A tyrosine on one strand of the target, a NUMOD4 domain-containing protein, lay against a cluster of hydrophobic side chains from a 79-residue helical minibinder. All structures and binding outcomes described here were computed, and none was measured.

Target sequence: MEKEIWKPIQGFADYEVSNLGRVRSYKLGKNGGILKPRKTNAKKPYYFLYLLNDKGKYQLVRVHRLVAFAFIPKPIGCNIVNHIDGNKLNNVATNLEWTDHAGNNRHAYETGLRVGPKKKFRRVAKICKNGSKTIYKSLAQASRENDISDTSIRRACNGIAKTAGGYEWKFVDVC

Starting binder: SEAMFNANVVRRLNLVHEAVMTDPKYKGQPRHEGRLQFIIGHPKAEDELRELARMARDGVSIDEIIAKIRAAYEKYKNQ

Predicted structure:
């Protein structure tokens, strides 16, 4: 059972965001009120809110970005938040990752891929029980070479699972 | 486009919010800001939110804006 954890939102002192993708406002009462997010008008909608920032201005904020900023370390050069399961309404922190890749469409197929912050792939480290590390160029490479699903490896990198295939996994923090 | 529409909504909501916070008749009454925040955060109140934004654009009086905020709050407070 995953415990809900609330963290402050930088620049929005009247609000907090949870690791389960909820946002609460202390402007609605002393115990805080859970906000009902709005959906964008798209085939694959995502949640957003209008929040009052610390400068007294309402600002459109995307819920998945609030969760990612609060709960997921941001690598240099990774400015896009991706939904690992492809469901843009699932803003549980363990379903989110920072990427350098636009949207959820990763197929500039076969060509034009680059390593680092200019590519669609993040490097991953396999951490063996003896502490040695093996660096892979991507989840796909790690998945192929270890015969472990990329979803399992991603869950281990994001802390959803402790291990994948018996190993610990971490994204390389430089994107 | 949806991006332009949302930017216009945000700008006009800030006009409404500023009017509520600064008008001598209504400033210092936190219920009006609280009701506005409730409406802004309510997913079913899209039509009312758009109407408030339109009223701000058209320079409608603060008394009418406050009345609209109250009416929208009453409509959705139990939903």
């Amino acid at each position: 059972m995953e415990k809900e954890i609330w963290k402050p939102i930088q620049g929005f002192a009247d609000y907090e965001v949870s690791n389960l993708g909820r946002v609460r406002s202390y402007k609605l009462g002393k115990n805080g009120g859970i906000l009902k997010p709005r959906k964008t008008n798209a085939k694959k909608p995502y949640y957003f809110l209008y929040l009052l920032n610390d400068k007294g201005k309402y600002q459109l904020v995307r819920v998945h970005r609030l969760v990612a900023f609060a709960f997921i370390p941001k690598p240099i050069g990774c400015n896009i938040v991706n939904h690992i399961d492809g469901n843009k309404l699932n803003n549980v922190a363990t379903n989110l990752e920072w990427t350098d890749h636009a949207g959820n469409n990763r197929h500039a197929y076969e060509t034009g891929l680059r390593v680092g912050p200019k590519k669609k792939f993040r490097r991953v480290a396999k951490i063996c029980k003896n502490g040695s590390k093996t660096i892979y160029k991507s989840l796909a490479q790690a998945s192929r070479e270890n015969d472990i699903s990329d979803t399992s490896i991603r869950r281990a990198c994001n802390g959803i699972a402790k291990t994948a295939g018996g190993y610990e996994w971490k994204f390389v923090d430089v994107c | 486009s949806e991006a332009m529409f949302n930017a216009n909504v945000v700008r006009r909501l800030n006009l409404v919010h500023e009017a509520v916070m600064t008008d001598p008749k209504y400033k210092g009454q936190p219920r009006h800001e609280g009701r506005l925040q409730f409406i802004i955060g309510h997913p079913k109140a899209e039509d009312e939110l758009r109407e408030l934004a339109r009223m701000a654009r058209d320079g409608v009086s603060i008394d009418e804006i406050i009345a609209k905020i109250r009416a929208a709050y009453e409509k959705y407070k139990n939903q």

That tyrosine, target Y50, met binder residues V9, V10, L13, I40 and L49. Below, residues belong to the binder unless marked as the target's, and each mutant is compared with the parent, the best design up to that point.

## Mutant 1

In silico, L13V with I40W lowered affinity, and the parent was retained. L13 in helix 1 had touched target Y50, while I40 in helix 2 had met target Y50 and Y58 and made a backbone hydrogen bond to target R38. The mutant could not be placed reliably. Tryptophan may have been too bulky, but the two effects were not separated.

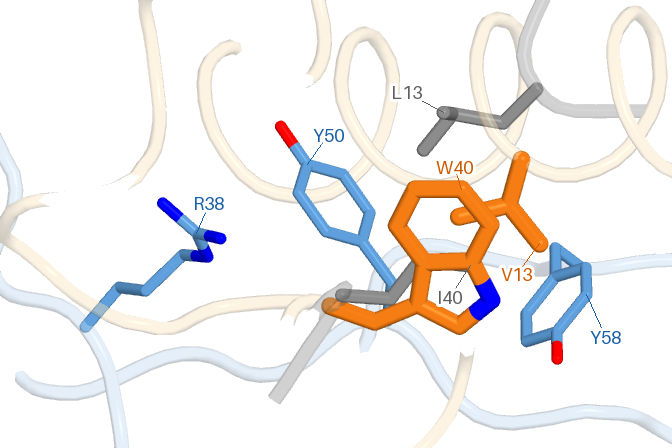
L13V and I40W laid onto the parent's pose, with old side chains gray, new ones orange and target R38, Y50 and Y58 blue. Dashes in these pictures mark polar contacts in a single prediction; the discussion ignores those that don't recur across predictions.

## Mutant 2

With M21E and R31E, predicted affinity increased, and both were carried forward. Position 21 in helix 1 stayed off the interface, while position 31 in helix 2 now grazed target K27. Elsewhere, E18 gained a salt bridge to target K57 and N6 a hydrogen bond to target Y50, although E33 lost its bridge to target K27. Added negative charge plausibly suited this lysine-rich surface.

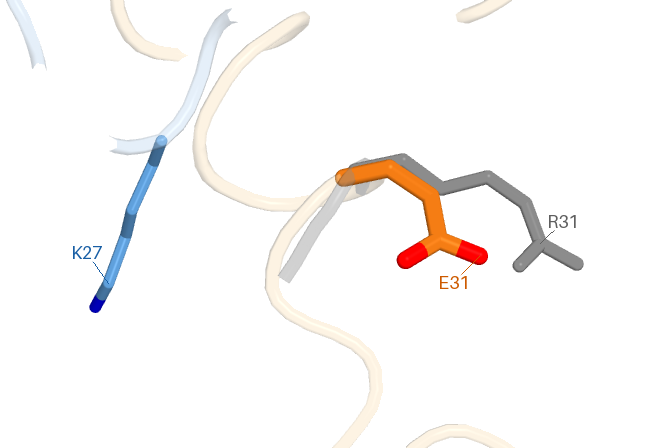
R31E near target K27, with the old binder laid onto the new pose.

## Mutant 3

In the I40R/G41A mutant, modelled binding was far weaker, and both substitutions were dropped. No dependable pose emerged. In helix 2, I40 had rested on both target tyrosines and G41 had skirted target K36 and R38, so a charge among the rings or crowding by the added methyl could have been responsible.

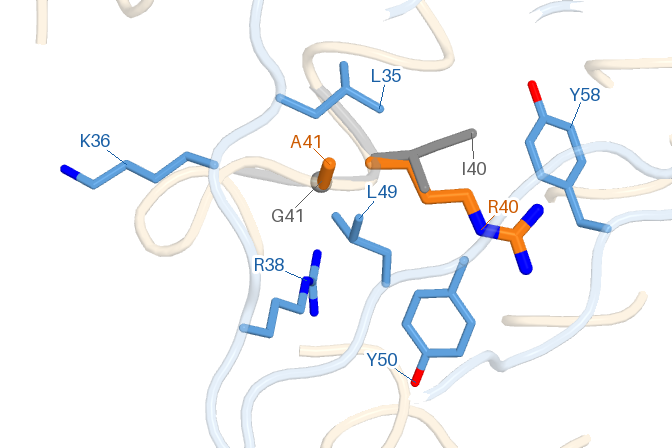
I40R and G41A laid onto the parent's pose beside target K36, R38, Y50 and Y58.

## Mutant 4

In silico, M4E, H32L and E64A raised affinity greatly, giving a new parent. These positions, in helices 1, 2 and 4, made no steady target contact before or after. Elsewhere, E33 regained its salt bridge to target K27, Q37 hydrogen-bonded to the backbone of target Y50, and V10 reached target Y58, while a few packing contacts lapsed. The benefit was presumably indirect and could not be assigned to one substitution.

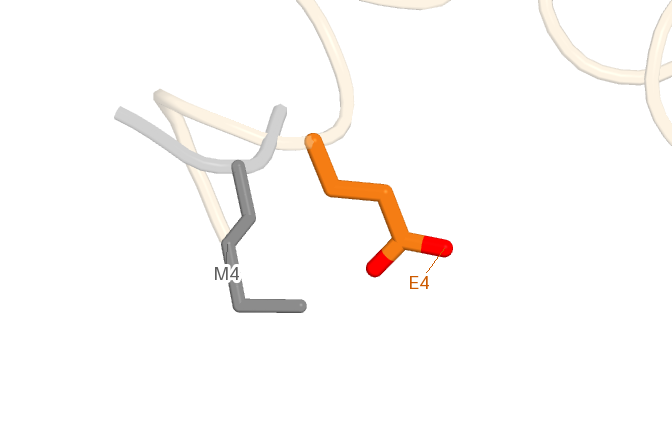
M4E, with no target residue close enough to be drawn.

## Mutant 5

With F5D, V10R and L13M, predicted affinity fell sharply, and the parent stood. Along helix 1, D5 lost the contact F5 had made with target R38. R10 and M13 still met target Y50 and Y58, and R10 also reached target Q59. Contacts alone explained little, though exchanging two hydrophobic side chains for charged ones may have been costly.

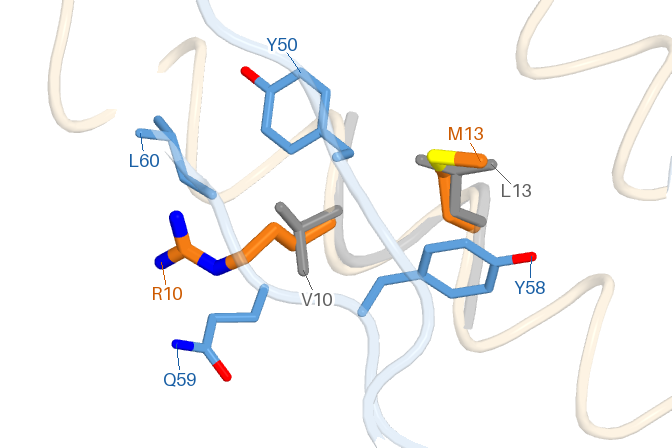
V10R and L13M beside target Y50, Y58, Q59 and L60.

## Mutant 6

In the F5M/L13I mutant, modelled binding was about as strong as in the parent, and neither substitution was kept. I13 preserved the packing on target Y50 and Y58, whereas M5 lost touch with target R38, suggesting that this contact was dispensable.

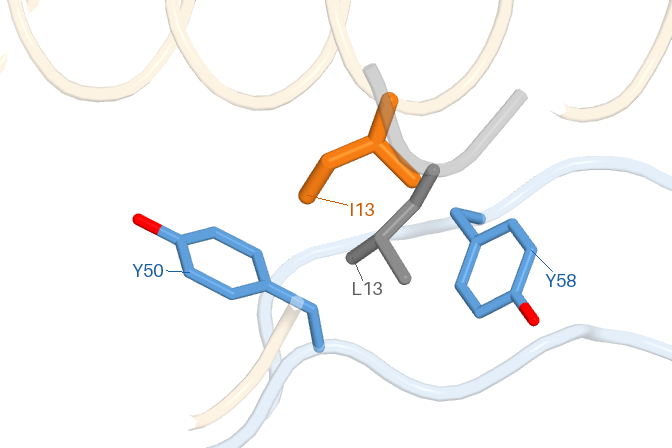
L13I beside target Y50 and Y58.

## Mutant 7

In silico, N14L with E31M lowered affinity greatly, and the pair was discarded. N14 in helix 1 had hydrogen-bonded to the backbone of target Y58, which leucine, lacking a polar side chain, only brushed. M31 remained peripheral, near target K27 and L28. Loss of the hydrogen bond was a plausible cause, as was removal of a negative charge.

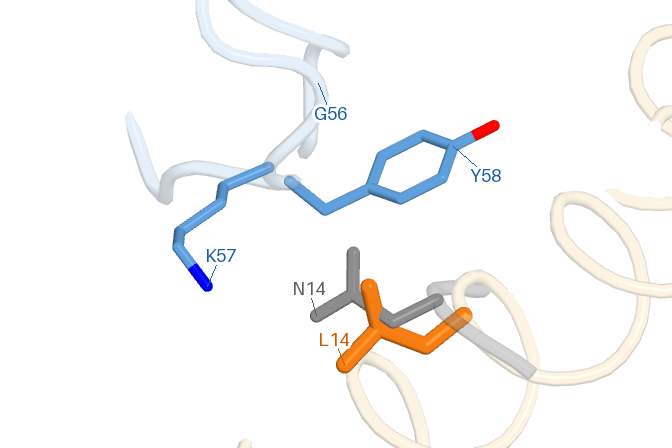
N14L beside target G56, K57 and Y58.

## Mutant 8

With E2T, V9G and N14M, predicted affinity decreased steeply, leaving the parent in place. The original helix 1 residues had supplied hydrogen bonds to the backbone of target N41 (from E2) and Y58 (from N14), and packing on target Y50 (from V9). The mutant's position on the target was uncertain, and glycine may also have destabilized the helix.

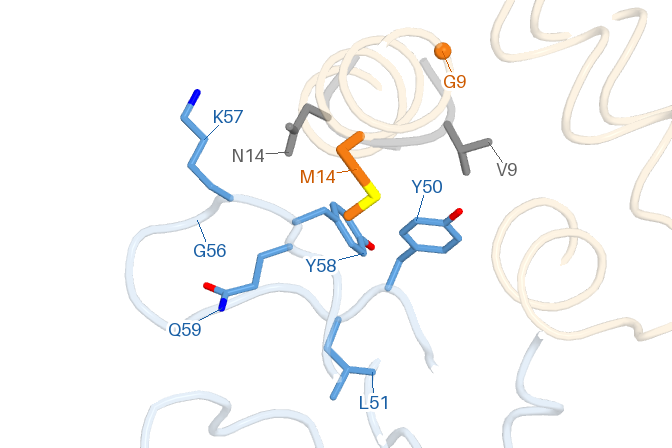
N14M and V9G laid onto the parent's pose near target Y50, K57 and Y58.

## Mutant 9

In the E2T/L49F mutant, computed binding was far weaker, and neither substitution was retained. The shorter T2 lost the packing on target T40 and N41 and the hydrogen bond to the latter's backbone. In helix 3, position 49 no longer grazed target R38, and E46 lost its salt bridge to that arginine. Either polar loss could have mattered.

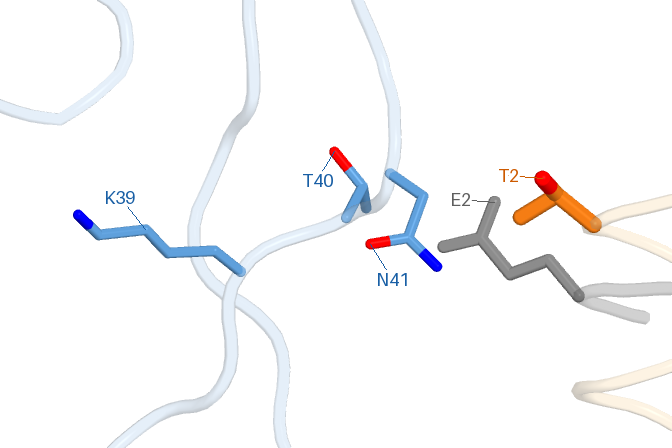
E2T beside target K39, T40 and N41.

## Mutant 10

In silico, F5I with V10L left affinity about the same, so the parent was unchanged. I5 gave up the contact with target R38, while L10 stayed on target Y50 and Y58 and reached target Q59. Position 10 apparently had room for a larger aliphatic side chain.

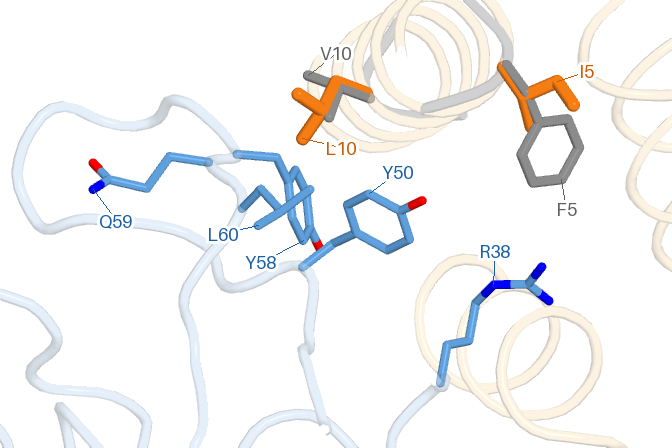
V10L and F5I beside target R38, Y50, Y58 and Q59.

## Mutant 11

With R12L and G34A, predicted affinity increased, and both entered the parent. In helix 2, A34 packed against target L28, which glycine had only skimmed. Position 12 in helix 1 made no steady contact in either form. The new methyl, a steadier helix or reduced positive charge could each have helped.

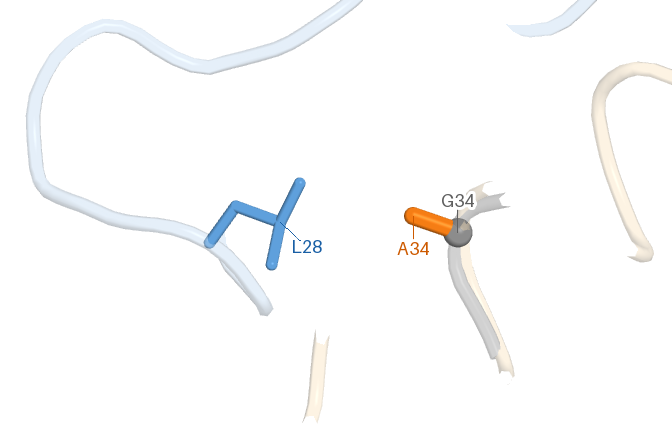
G34A beside target L28.

## Mutant 12

In the L13F/L49Y mutant, modelled binding roughly matched that of the parent, which was retained. F13 met target Y50 and Y58 as leucine had, and Y49 turned a marginal contact with target R38 into packing. Both rings seemed to fit without net benefit.

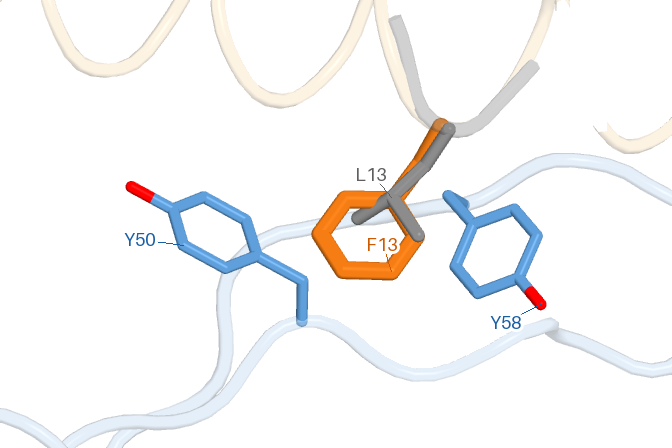
L13F beside target Y50 and Y58.

## Mutant 13

In silico, I40L with P43D hardly altered affinity, and neither was adopted. L40 kept the backbone hydrogen bond to target R38 and the packing on target R38 and Y50. In the loop after helix 2, D43 formed a salt bridge with target K36, which proline had scarcely reached. Such surface ion pairs often contribute little.

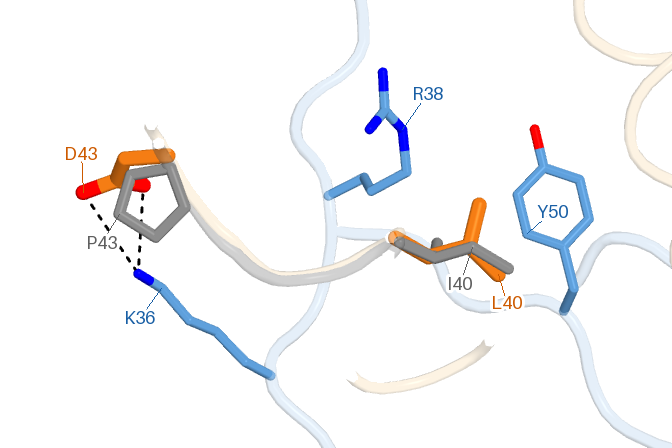
I40L and P43D beside target K36, R38 and Y50.

## Mutant 14

With N6S, P30F and Q37Y, predicted affinity decreased, and all were dropped. In helix 1, the shorter S6 lost the hydrogen bond to target Y50. In helix 2, F30 lost proline's packing on target L28, while Y37 kept the bond to the backbone of target Y50 and added contact with target Y58. The losses apparently outweighed that gain.

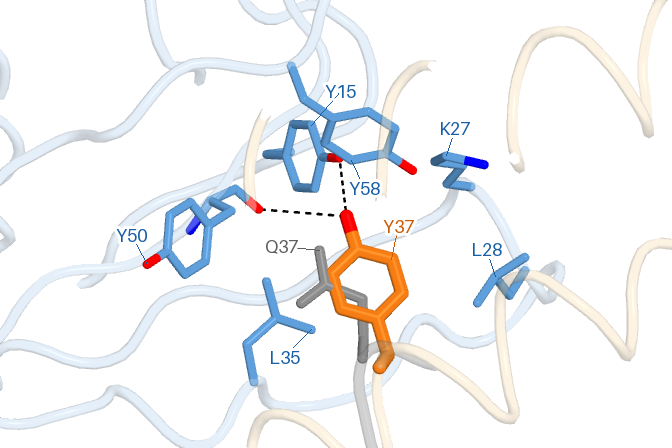
Q37Y among target Y15, K27, L28, Y50 and Y58.

## Mutant 15

In the V9A/I40V/L49V mutant, computed binding was weaker, and the parent remained. A9 and V40 still met target Y50, but V40 stopped packing on target R38, keeping only its backbone hydrogen bond. V49 lost touch with that arginine, as did the E46 salt bridge. The smaller side chains probably loosened this region.

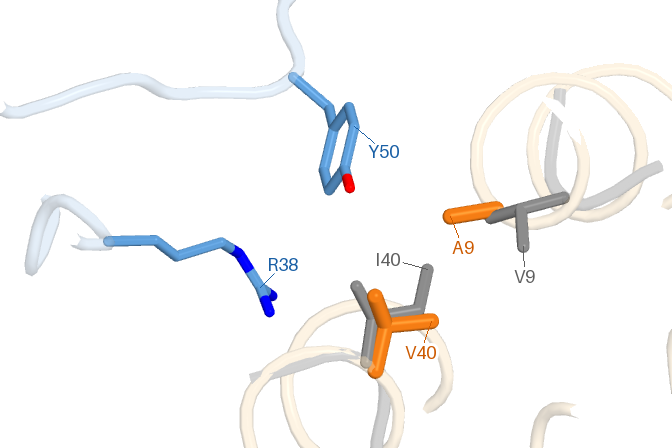
I40V and V9A near target R38 and Y50, with the old binder laid onto the new pose.

## The final design

Mutant 11 was the best overall, with predicted binding far stronger than at the start. It carried M4E, R12L, M21E, R31E, H32L, G34A and E64A.

Final binder: SEAEFNANVVRLLNLVHEAVETDPKYKGQPELEARLQFIIGHPKAEDELRELARMARDGVSIDAIIAKIRAAYEKYKNQ

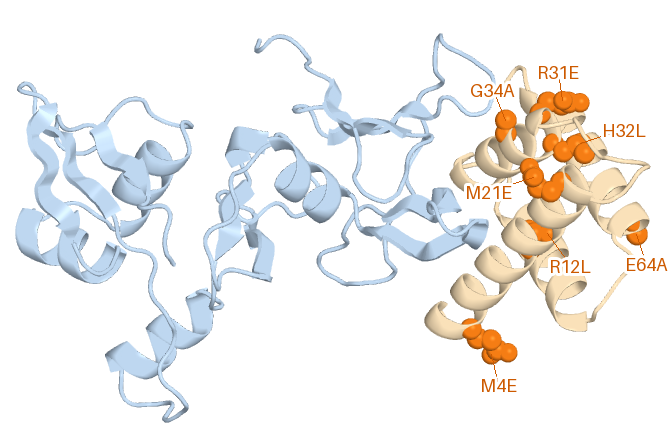
The final complex, with the target pale blue, the binder pale orange and side chains that differ from the start as orange spheres.

The predictions favored hydrophobic side chains at binder positions 9, 10, 13 and 40 around target Y50, and P30 and A34 against target L28. Polar residues framed this patch: E2, N14 and Q37 bonded to the target backbone, N6 bonded to target Y50, and E33 and E46 paired with target K27 and R38, respectively. Gains came from substitutions at or beyond the rim, which together made the binder more negative.

Hydrophobic exchanges such as V10L, L13I, L13F and I40L were tolerated. Although no substitution was tested alone, the predictions argued against replacing E2, N6 or N14, placing charge at positions 5, 10 or 40, putting tryptophan at position 40, or shrinking the side chains around target Y50 and R38.